# A helical minibinder against a bacterial histidine phosphatase family protein

The starting design is a 74-residue minibinder that lays two helices across the target, a bacterial protein of the histidine phosphatase family. All structures and binding effects described here come from computation, not experiment.

Target sequence: MRLYIIRHADPDYENGTITPEGHLEAKALAERLEDEGIDEIFCSPLNRAIHTMQYTARRLTIKPAIVPWFKELEDWDVEWPPGNRIAAWNVHGEWLRQTKPYPTNDNWHHMVPYLNRGLEVKLRQLHQESDQFMESLGYRREEGKYRILRSNTRKIAIFCHHGLGVTWLSHLLELPLPLMWTGFWMAPSSVTTILMDERSAQWAVPRCLGFSDISHLYKTGLPISTQGLVANVD

Starting binder sequence: SKEKEEEYEYTKKQKEYDKEVFAFLAKQLAEYAEDNKDSLSDEELDNLKSQYESTKEFYDEKMKFYKEKLKELQ

Computed backbone of the complex, before any changes:
């Protein structure tokens, strides 16, 4: 099985949709996803994701399913500095990468600025939703691996958001969450491909084949949106 | 030059911002330690202390950098 995790196209947050540029990105993305041979489409309930997804669903004649837990992580914030709130994934990497202790999947929520935010409770809920979703697709999570219930070669497109996407990848790939947050950025309309790597009939391990791929933008001569990058963007 | 003047003011803003970040992170650690002092293990207290020490060291080095940079731009 392959998961295609897609960040919505260039967002128009004021109007709750995508920009004119985002519509061009979403059209190019639909042509690319047709070439991939997508079998199923799942989508965030948020309009910017739906408006991105619709070009693909119409082009492939696939009825999408709306999945509530694929929405953006809007309440996942920390204070930085006093009186200002930023998304948990916008914490400054220069500080995070030199903390003592160094951040791990076990200790991150005991560390400033994540300390006492309840984010670990929200993360457990997201992990439960992921585990239920993956099991419905034939893969049961057991201690960081996936037991193969139904081996398959299906290609699943998932239209979602940057925060949800990188947070979910930390779970799928068994990577430290704060390092995923500060070291990885999904471009608008980008495709991240995860293979359920089946080295035996018993176990699958999620393997990233490509992260934040924008081949459809390059192919069509469209620029890459820098939305969500804060400093020294080109 | 106007470019040096703009860089000086930008560097000064960065310095003030990082002072606020340090003050906030230090306060968050102190408040959490005080609020939970009866329930925190020795390991958890050592962890909070290590965070404070590394945060202070990091921002002390940033303040040293800003001091040198502002002096260069004068």
């Amino acid at each position: 099985m392959r998961l295609y995790i897609i960040r919505h196209a260039d967002p128009d947050y004021e109007n709750g949709t995508i920009t004119p540029e985002g519509h061009l990105e979403a059209k190019a993305l639909a042509e690319r996803l047709e070439d991939e041979g997508i079998d199923e489409i799942f989508c965030s309930p948020l309009n910017r994701a739906i408006h991105t997804m619709q070009y693909t669903a119409r082009r492939l004649t696939i009825k999408p399913a709306i999945v509530p837990w694929f929405k953006e992580l809007e309440d996942w914030d920390v204070e930085w500095p006093p009186g200002n709130r930023i998304a948990a994934w916008n914490v400054h990497g220069e500080w995070l990468r030199q903390t003592k202790p160094y951040p791990t999947n076990d200790n991150w929520h005991h560390m400033v600025p994540y300390l006492n935010r309840g984010l670990e409770v929200k993360l457990r809920q997201l992990h439960q939703e992921s585990d239920q979703f993956m099991e419905s697709l034939g893969y049961r999570r057991e201690e960081g691996k996936y037991r193969i219930l139904r081996s398959n070669t299906r290609k699943i497109a998932i239209f979602c958001h940057h925060g949800l996407g990188v947070t979910w990848l930390s779970h799928l790939l068994e990577l430290p969450l704060p390092l995923m947050w500060t070291g990885f950025w999904m471009a608008p309309s980008s495709v991240t491909t995860i293979l359920m790597d089946e080295r035996s009939a018993q176990w699958a391990v999620p393997r990233c084949l490509g992260f934040s791929d924008i081949s459809h933008l390059y192919k069509t001569g469209l620029p890459i949106s820098t939305q969500g990058l804060v400093a020294n963007v080109d | 030059s106007k470019e040096k003047e703009e860089e000086y003011e930008y560097t000064k803003k960065q310095k003030e911002y990082d002072k606020e970040v340090f003050a906030f992170l230090a306060k968050q650690l102190a408040e959490y330690a005080e609020d939970n002092k009866d329930s925190l293990s020795d390991e958890e207290l050592d962890n909070l202390k290590s965070q404070y020490e590394s945060t202070k060291e990091f921002y002390d080095e940033k303040m040293k950098f800003y001091k040198e940079k502002l002096k260069e731009l004068q």

Every residue numbered above 74 below belongs to the target, and all others belong to the binder. Helix 1 runs from Tyr17, which hydrogen-bonds to target Trp80, through Leu25, which touches Trp80, Trp95, Val112 and Pro113, to Tyr32 beside Leu115 and Asn116. On helix 2, Gln51 and Ser54 hydrogen-bond to the backbone of target loops, Phe58 rests against the target helix bearing Trp95, and Lys62 forms a salt bridge with Glu94.

Each variant is built on, and compared with, the best design so far, called the template.

## Variant 1: F24Q and Q51Y

Phe24 lies against target Glu79 and Pro82. Gln51 touches Met111 and hydrogen-bonds to the backbone of Lys100, His110 and Val112.

The pair is predicted to be strongly deleterious, and no reliable binding arrangement emerges. Tyrosine may be too bulky for the space Gln51 occupies, though losing the Phe24 ring could also matter.

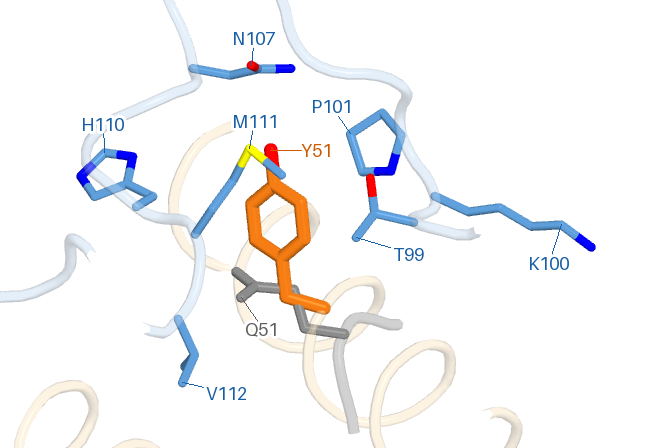
Q51Y near target Lys100, His110, Met111 and Val112, with the old side chain gray, the new one orange and target residues blue. In every panel, a dashed line is a polar contact in that particular model; some don't hold up in repeat predictions, and the text doesn't count them.

## Variant 2: V21I, L25H and Y32H

Val21 touches target Trp80, Leu25 sits among Trp80, Trp95, Val112 and Pro113, and Tyr32 meets Leu115 and Asn116.

Together these are predicted to be neutral, so the template stays. Ile21 adds Pro81, while His25 loses Pro113 and His32 loses Asn116. Small gains and losses may cancel.

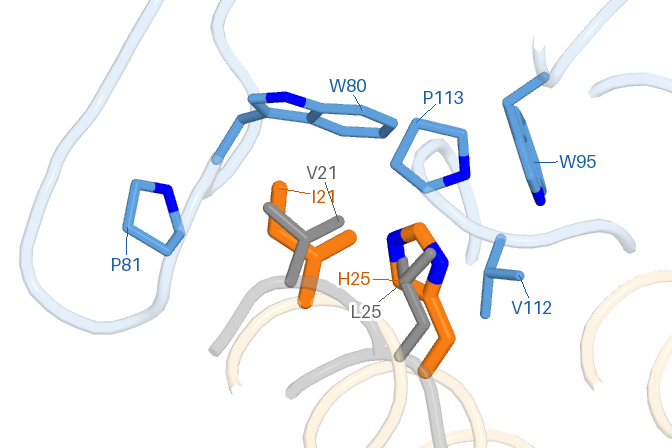
L25H and V21I with target Trp80, Pro81, Trp95, Val112 and Pro113.

## Variant 3: Q51N

This substitution shortens the amide side chain that bonds to the backbone of target His110 and Val112.

The predicted effect is neutral, and Gln51 is retained. Asn51 loses the His110 bond but keeps those to Val112 and Lys100, along with the Met111 contact. A compact amide apparently does most of the same job.

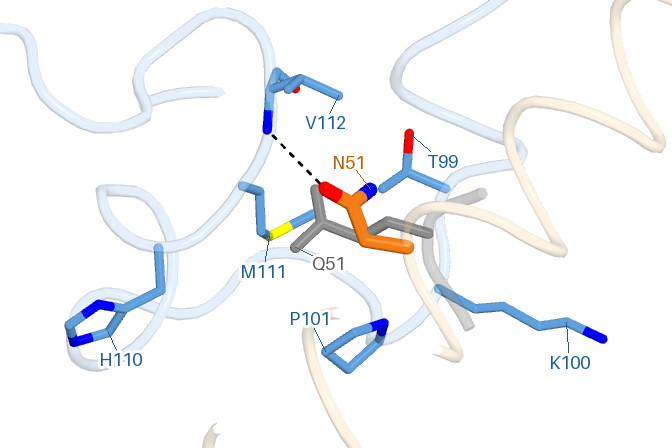
Q51N beside target Lys100, His110, Met111 and Val112.

## Variant 4: F58I

The Phe58 ring rests against Glu94, Trp95 and Gln98 on the target helix.

Isoleucine is predicted to be beneficial, and this variant becomes the template. Ile58 keeps Trp95 and Gln98 but leaves Glu94. Binder Asp18 and Val21 now reach Trp95, although Tyr59 slips away, and Gln28 gains a hydrogen bond to the Pro113 backbone. Removing the ring plausibly lets helix 1 settle closer.

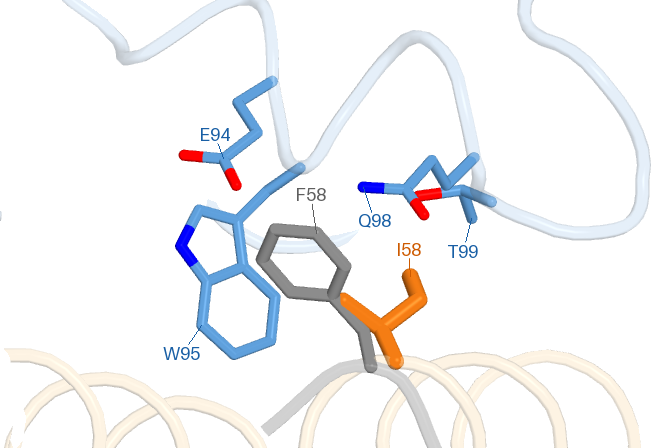
F58I against target Glu94, Trp95 and Gln98.

## Variant 5: L29Y

Leu29, on helix 1, makes a hydrophobic contact with target Val112.

This change is predicted to be severely deleterious, leaving the model unable to place the binder with confidence. A long, rigid ring with a polar tip probably cannot fit where leucine meets valine.

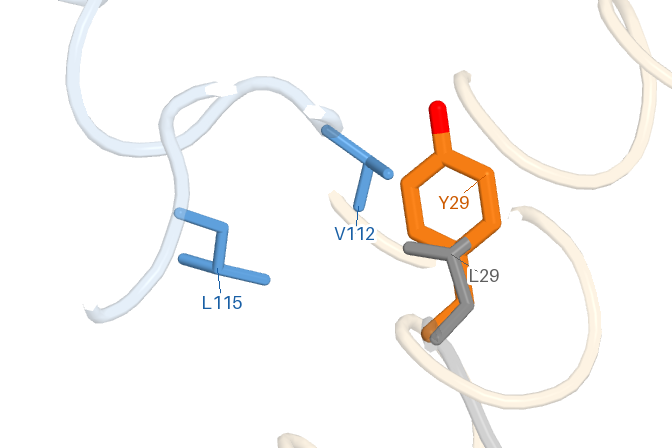
L29Y next to target Val112 and Leu115.

## Variant 6: Y59F

In this template, Tyr59 only grazes target Trp95.

Removing its hydroxyl is predicted to be neutral, and the template is unchanged. Phe59 is just as marginal a contact, which suggests the hydroxyl contributes little here.

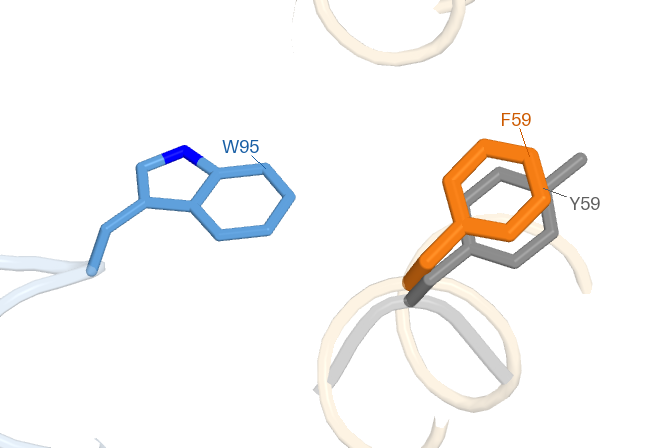
Y59F near target Trp95.

## Variant 7: Q51F and S54N

Gln51 bonds to the backbone of target His110 and Val112. Ser54 lies against Thr99 and Lys100 and bonds to the Lys100 backbone.

The prediction is strongly deleterious, with no dependable model of the complex. Phenylalanine cannot replace the amide's hydrogen bonds, and asparagine may crowd the loop. Both aromatic substitutions at 51 accompany large losses, but neither is tested alone.

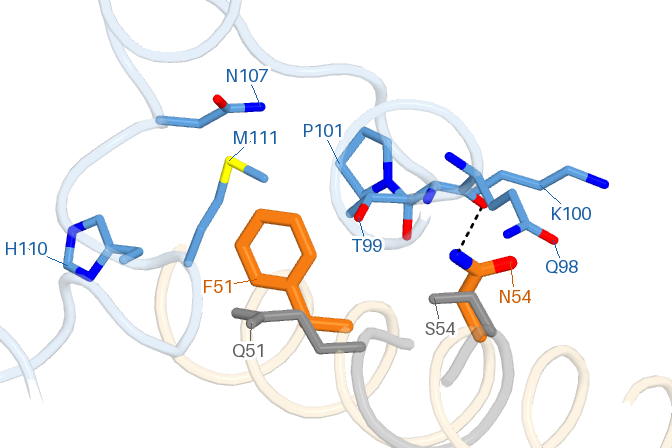
Q51F and S54N among target Thr99, Lys100, His110 and Met111.

## Variant 8: F24H and T55L

Phe24 now touches only target Glu79, and Thr55 contacts Trp95.

The combination is predicted to be beneficial and is carried forward. His24 hydrogen-bonds to the Glu79 backbone and also touches Pro81. Leu55 stays against Trp95, while Leu25 loses that contact. A ring that can donate a hydrogen bond may suit the target strand, and leucine may suit the tryptophan, but their contributions cannot be separated.

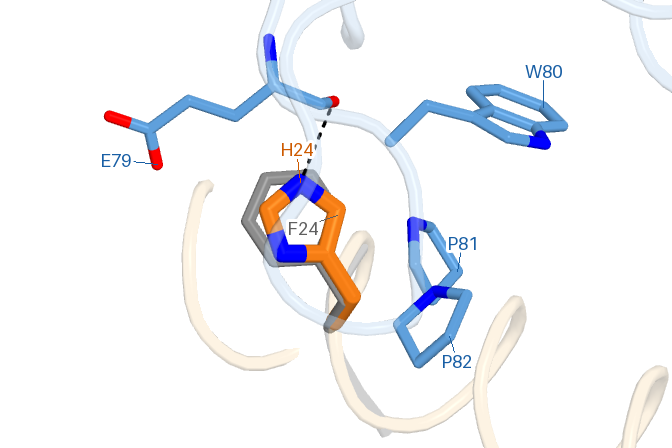
F24H beside target Glu79, Trp80, Pro81 and Pro82.

## Variant 9: L25Q and Y32H

Leu25 nestles against target Trp80, Val112 and Pro113, while Tyr32 covers Leu115 and Asn116.

These substitutions are predicted to be deleterious and are dropped. His32 gains a hydrogen bond to Asn116, but Gln25 loses Pro113, as does binder Gln28. His24 shifts its bond from the Glu79 backbone to the side chain. A flexible amide is probably a poor match for the nonpolar patch around position 25.

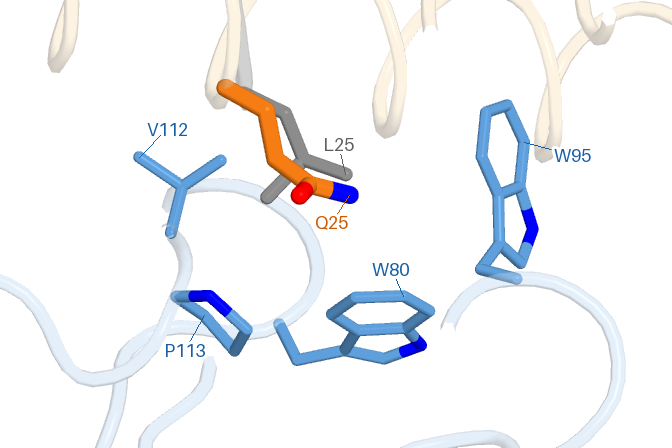
L25Q among target Trp80, Trp95, Val112 and Pro113.

## Variant 10: D18E, V21A and L48I

Asp18 touches target Trp95, Val21 spans Trp80 and Trp95, and Leu48 just brushes Leu115.

A strongly deleterious effect is predicted for the set. Glu18 brings its negative charge close to Glu94, Ala21 no longer reaches Trp95, and Ile48 makes no lasting target contact. Charge repulsion and poorer coverage of the tryptophan are both plausible causes.

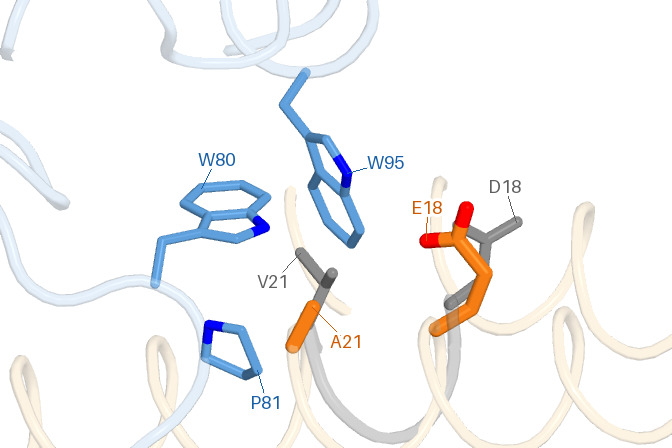
V21A and D18E near target Trp80, Pro81 and Trp95.

## Variant 11: L25Q

Here the only change is at Leu25, the neighbor of target Trp80, Val112 and Pro113.

On its own, glutamine is predicted to be deleterious. It keeps only Val112, and the backbone bonds from His24 to Glu79 and from Gln28 to Pro113 disappear. Leucine seems to seat this stretch of helix so that its neighbors can bond. Histidine, tolerated in variant 2, may cover the patch better with its flat ring.

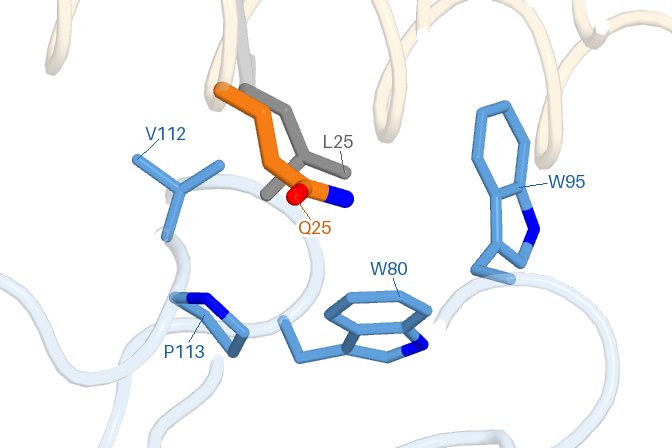
L25Q with target Trp80, Trp95, Val112 and Pro113.

## Variant 12: L25Q and K49V

The same substitution at Leu25, beside target Trp80, Val112 and Pro113, is paired with one at Lys49, which has no persistent target contact.

This too is predicted to be deleterious, and the template stands. Val49 stays clear of the target, and the lost contacts match those of L25Q alone, pointing to glutamine as the cause.

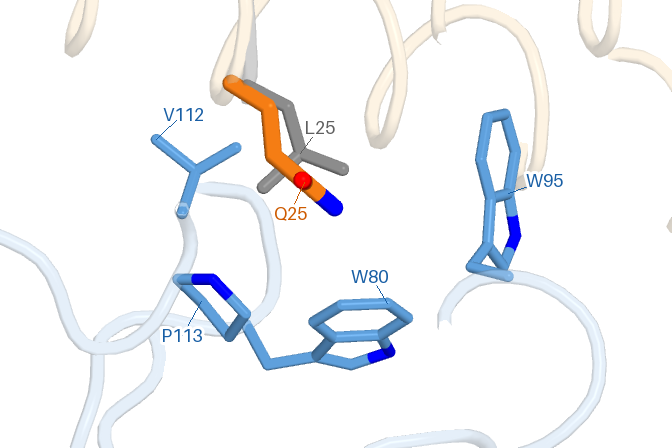
L25Q facing target Trp80, Trp95, Val112 and Pro113.

## Variant 13: D42K, I58L and Y59F

Ile58 touches target Trp95 and Gln98. Neither Asp42 nor Tyr59 holds a consistent contact with the target.

The three are predicted to be beneficial together and form the new template. Leu58 adds Glu94, while Phe59, Phe22 and Leu25 all come against Trp95. Lys42 remains off the interface. A fuller hydrophobic enclosure of the tryptophan is the likely explanation, though no one substitution can be credited, and Y59F alone was neutral on an earlier template.

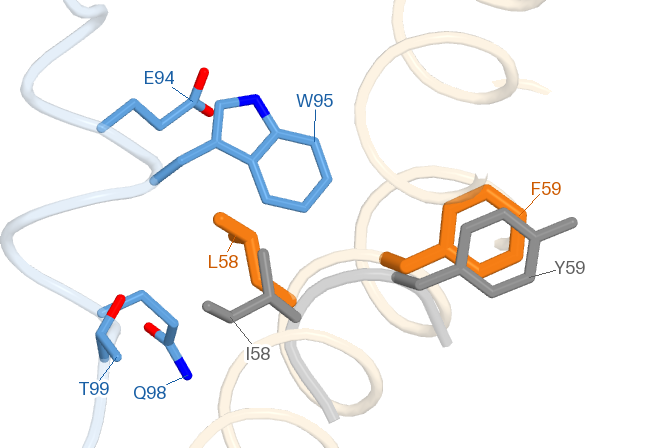
I58L and Y59F around target Glu94, Trp95 and Gln98.

## Variant 14: F22M, L58Y and K62R

Phe22, Leu58 and Lys62 all touch target Trp95. Leu58 also meets Glu94 and Gln98, and Lys62 pairs with Glu94.

This set is predicted to be highly deleterious. Tyr58 keeps the same partners and Arg62 keeps the salt bridge, but Met22, Arg62 and Asp18 all lack contact with Trp95. The enclosure appears to open, perhaps partly because a ring returns to position 58.

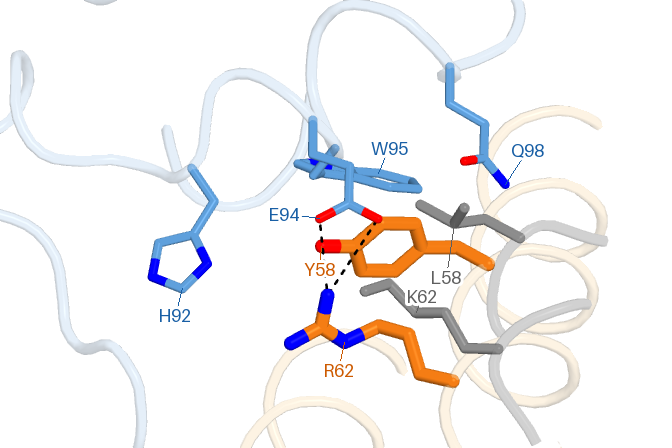
L58Y and K62R beside target His92, Glu94, Trp95 and Gln98.

## Variant 15: Y32H

Tyr32 lies against target Leu115 and Asn116 at one end of the interface.

Histidine is predicted to be neutral and is not adopted. It keeps Leu115 and hydrogen-bonds to Asn116, apparently an even trade for the larger ring. This supports L25Q as the source of the loss in variant 9.

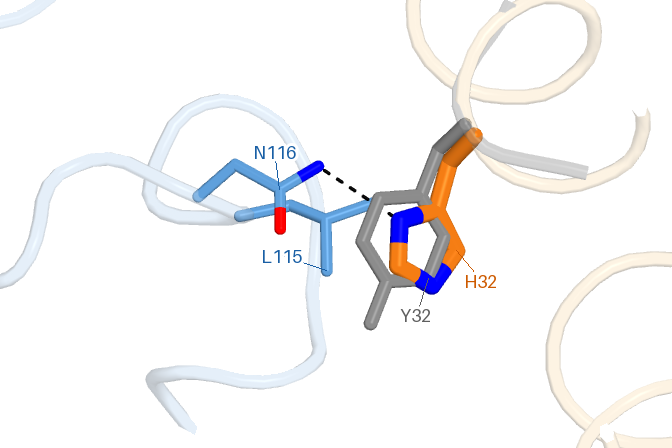
Y32H next to target Leu115 and Asn116.

## Variant 16: L29P, E57D and L58V

Leu29 contacts target Val112, Glu57 hydrogen-bonds to Gln98, and Leu58 touches Glu94, Trp95 and Gln98.

The predicted outcome is strongly deleterious. Asp57 loses Gln98, and Val58 loses Glu94. Pro29 still touches Val112, but neighboring Gln28 loses its backbone bonds to Pro113 and Leu115. Proline may distort helix 1, with the two shorter side chains possibly adding to the loss.

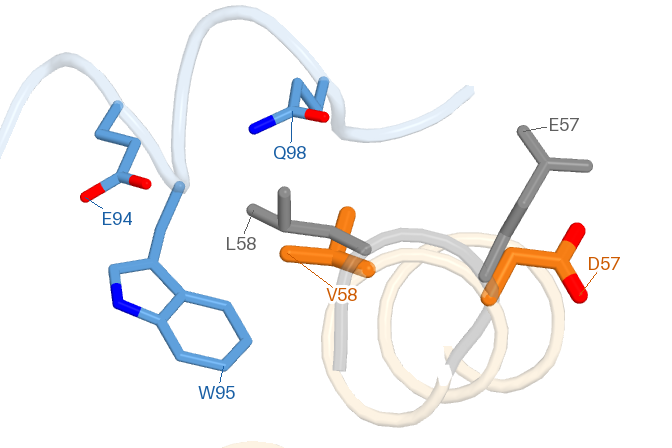
L58V and E57D near target Glu94, Trp95 and Gln98.

## The final design

Variant 13 is the best overall, differing from the start by F24H, D42K, T55L, F58L and Y59F. It is predicted to be a large improvement, with a confidently modelled interface.

Final binder sequence: SKEKEEEYEYTKKQKEYDKEVFAHLAKQLAEYAEDNKDSLSKEELDNLKSQYESLKELFDEKMKFYKEKLKELQ

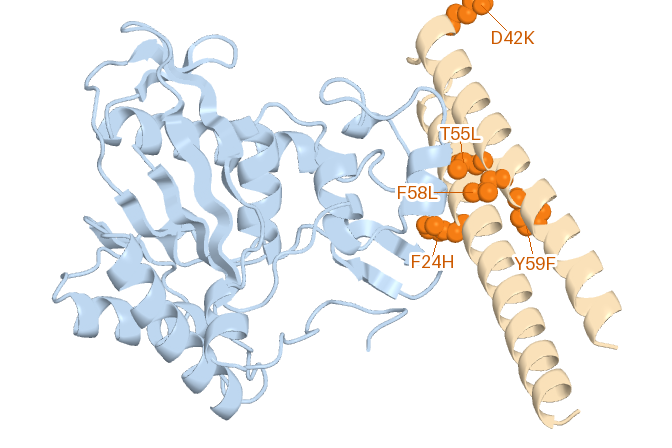
The final complex, with the target pale blue, the binder pale orange and side chains that differ from the start shown as orange spheres.

## What this target wants from a binder

The predictions favor enclosing target Trp95 with hydrophobic side chains, here binder Val21, Phe22, Leu25, Leu55, Leu58 and Phe59. At 58 they prefer a medium aliphatic residue, isoleucine or leucine, to the starting ring. Leucine also suits 25, where it links both tryptophans to Val112 and Pro113, and 29, opposite Val112.

Around this core, the favored design bonds to exposed target backbone: His24 to Glu79, Gln28 to Pro113 and Leu115, Ser54 to Lys100, and Gln51 to His110 and Val112. Tyr17 bonds to Trp80, Glu57 to Gln98, and Lys62 supplies a positive charge for Glu94. Asparagine is tolerated at 51, as is histidine at 32.

The clearest things to avoid in these predictions are glutamine at 25 and tyrosine at 29. Evidence from combined substitutions also argues against aromatic rings at 51, proline at 29, a longer acidic side chain at 18 near Glu94, and changes at 21 or 22 that uncover Trp95.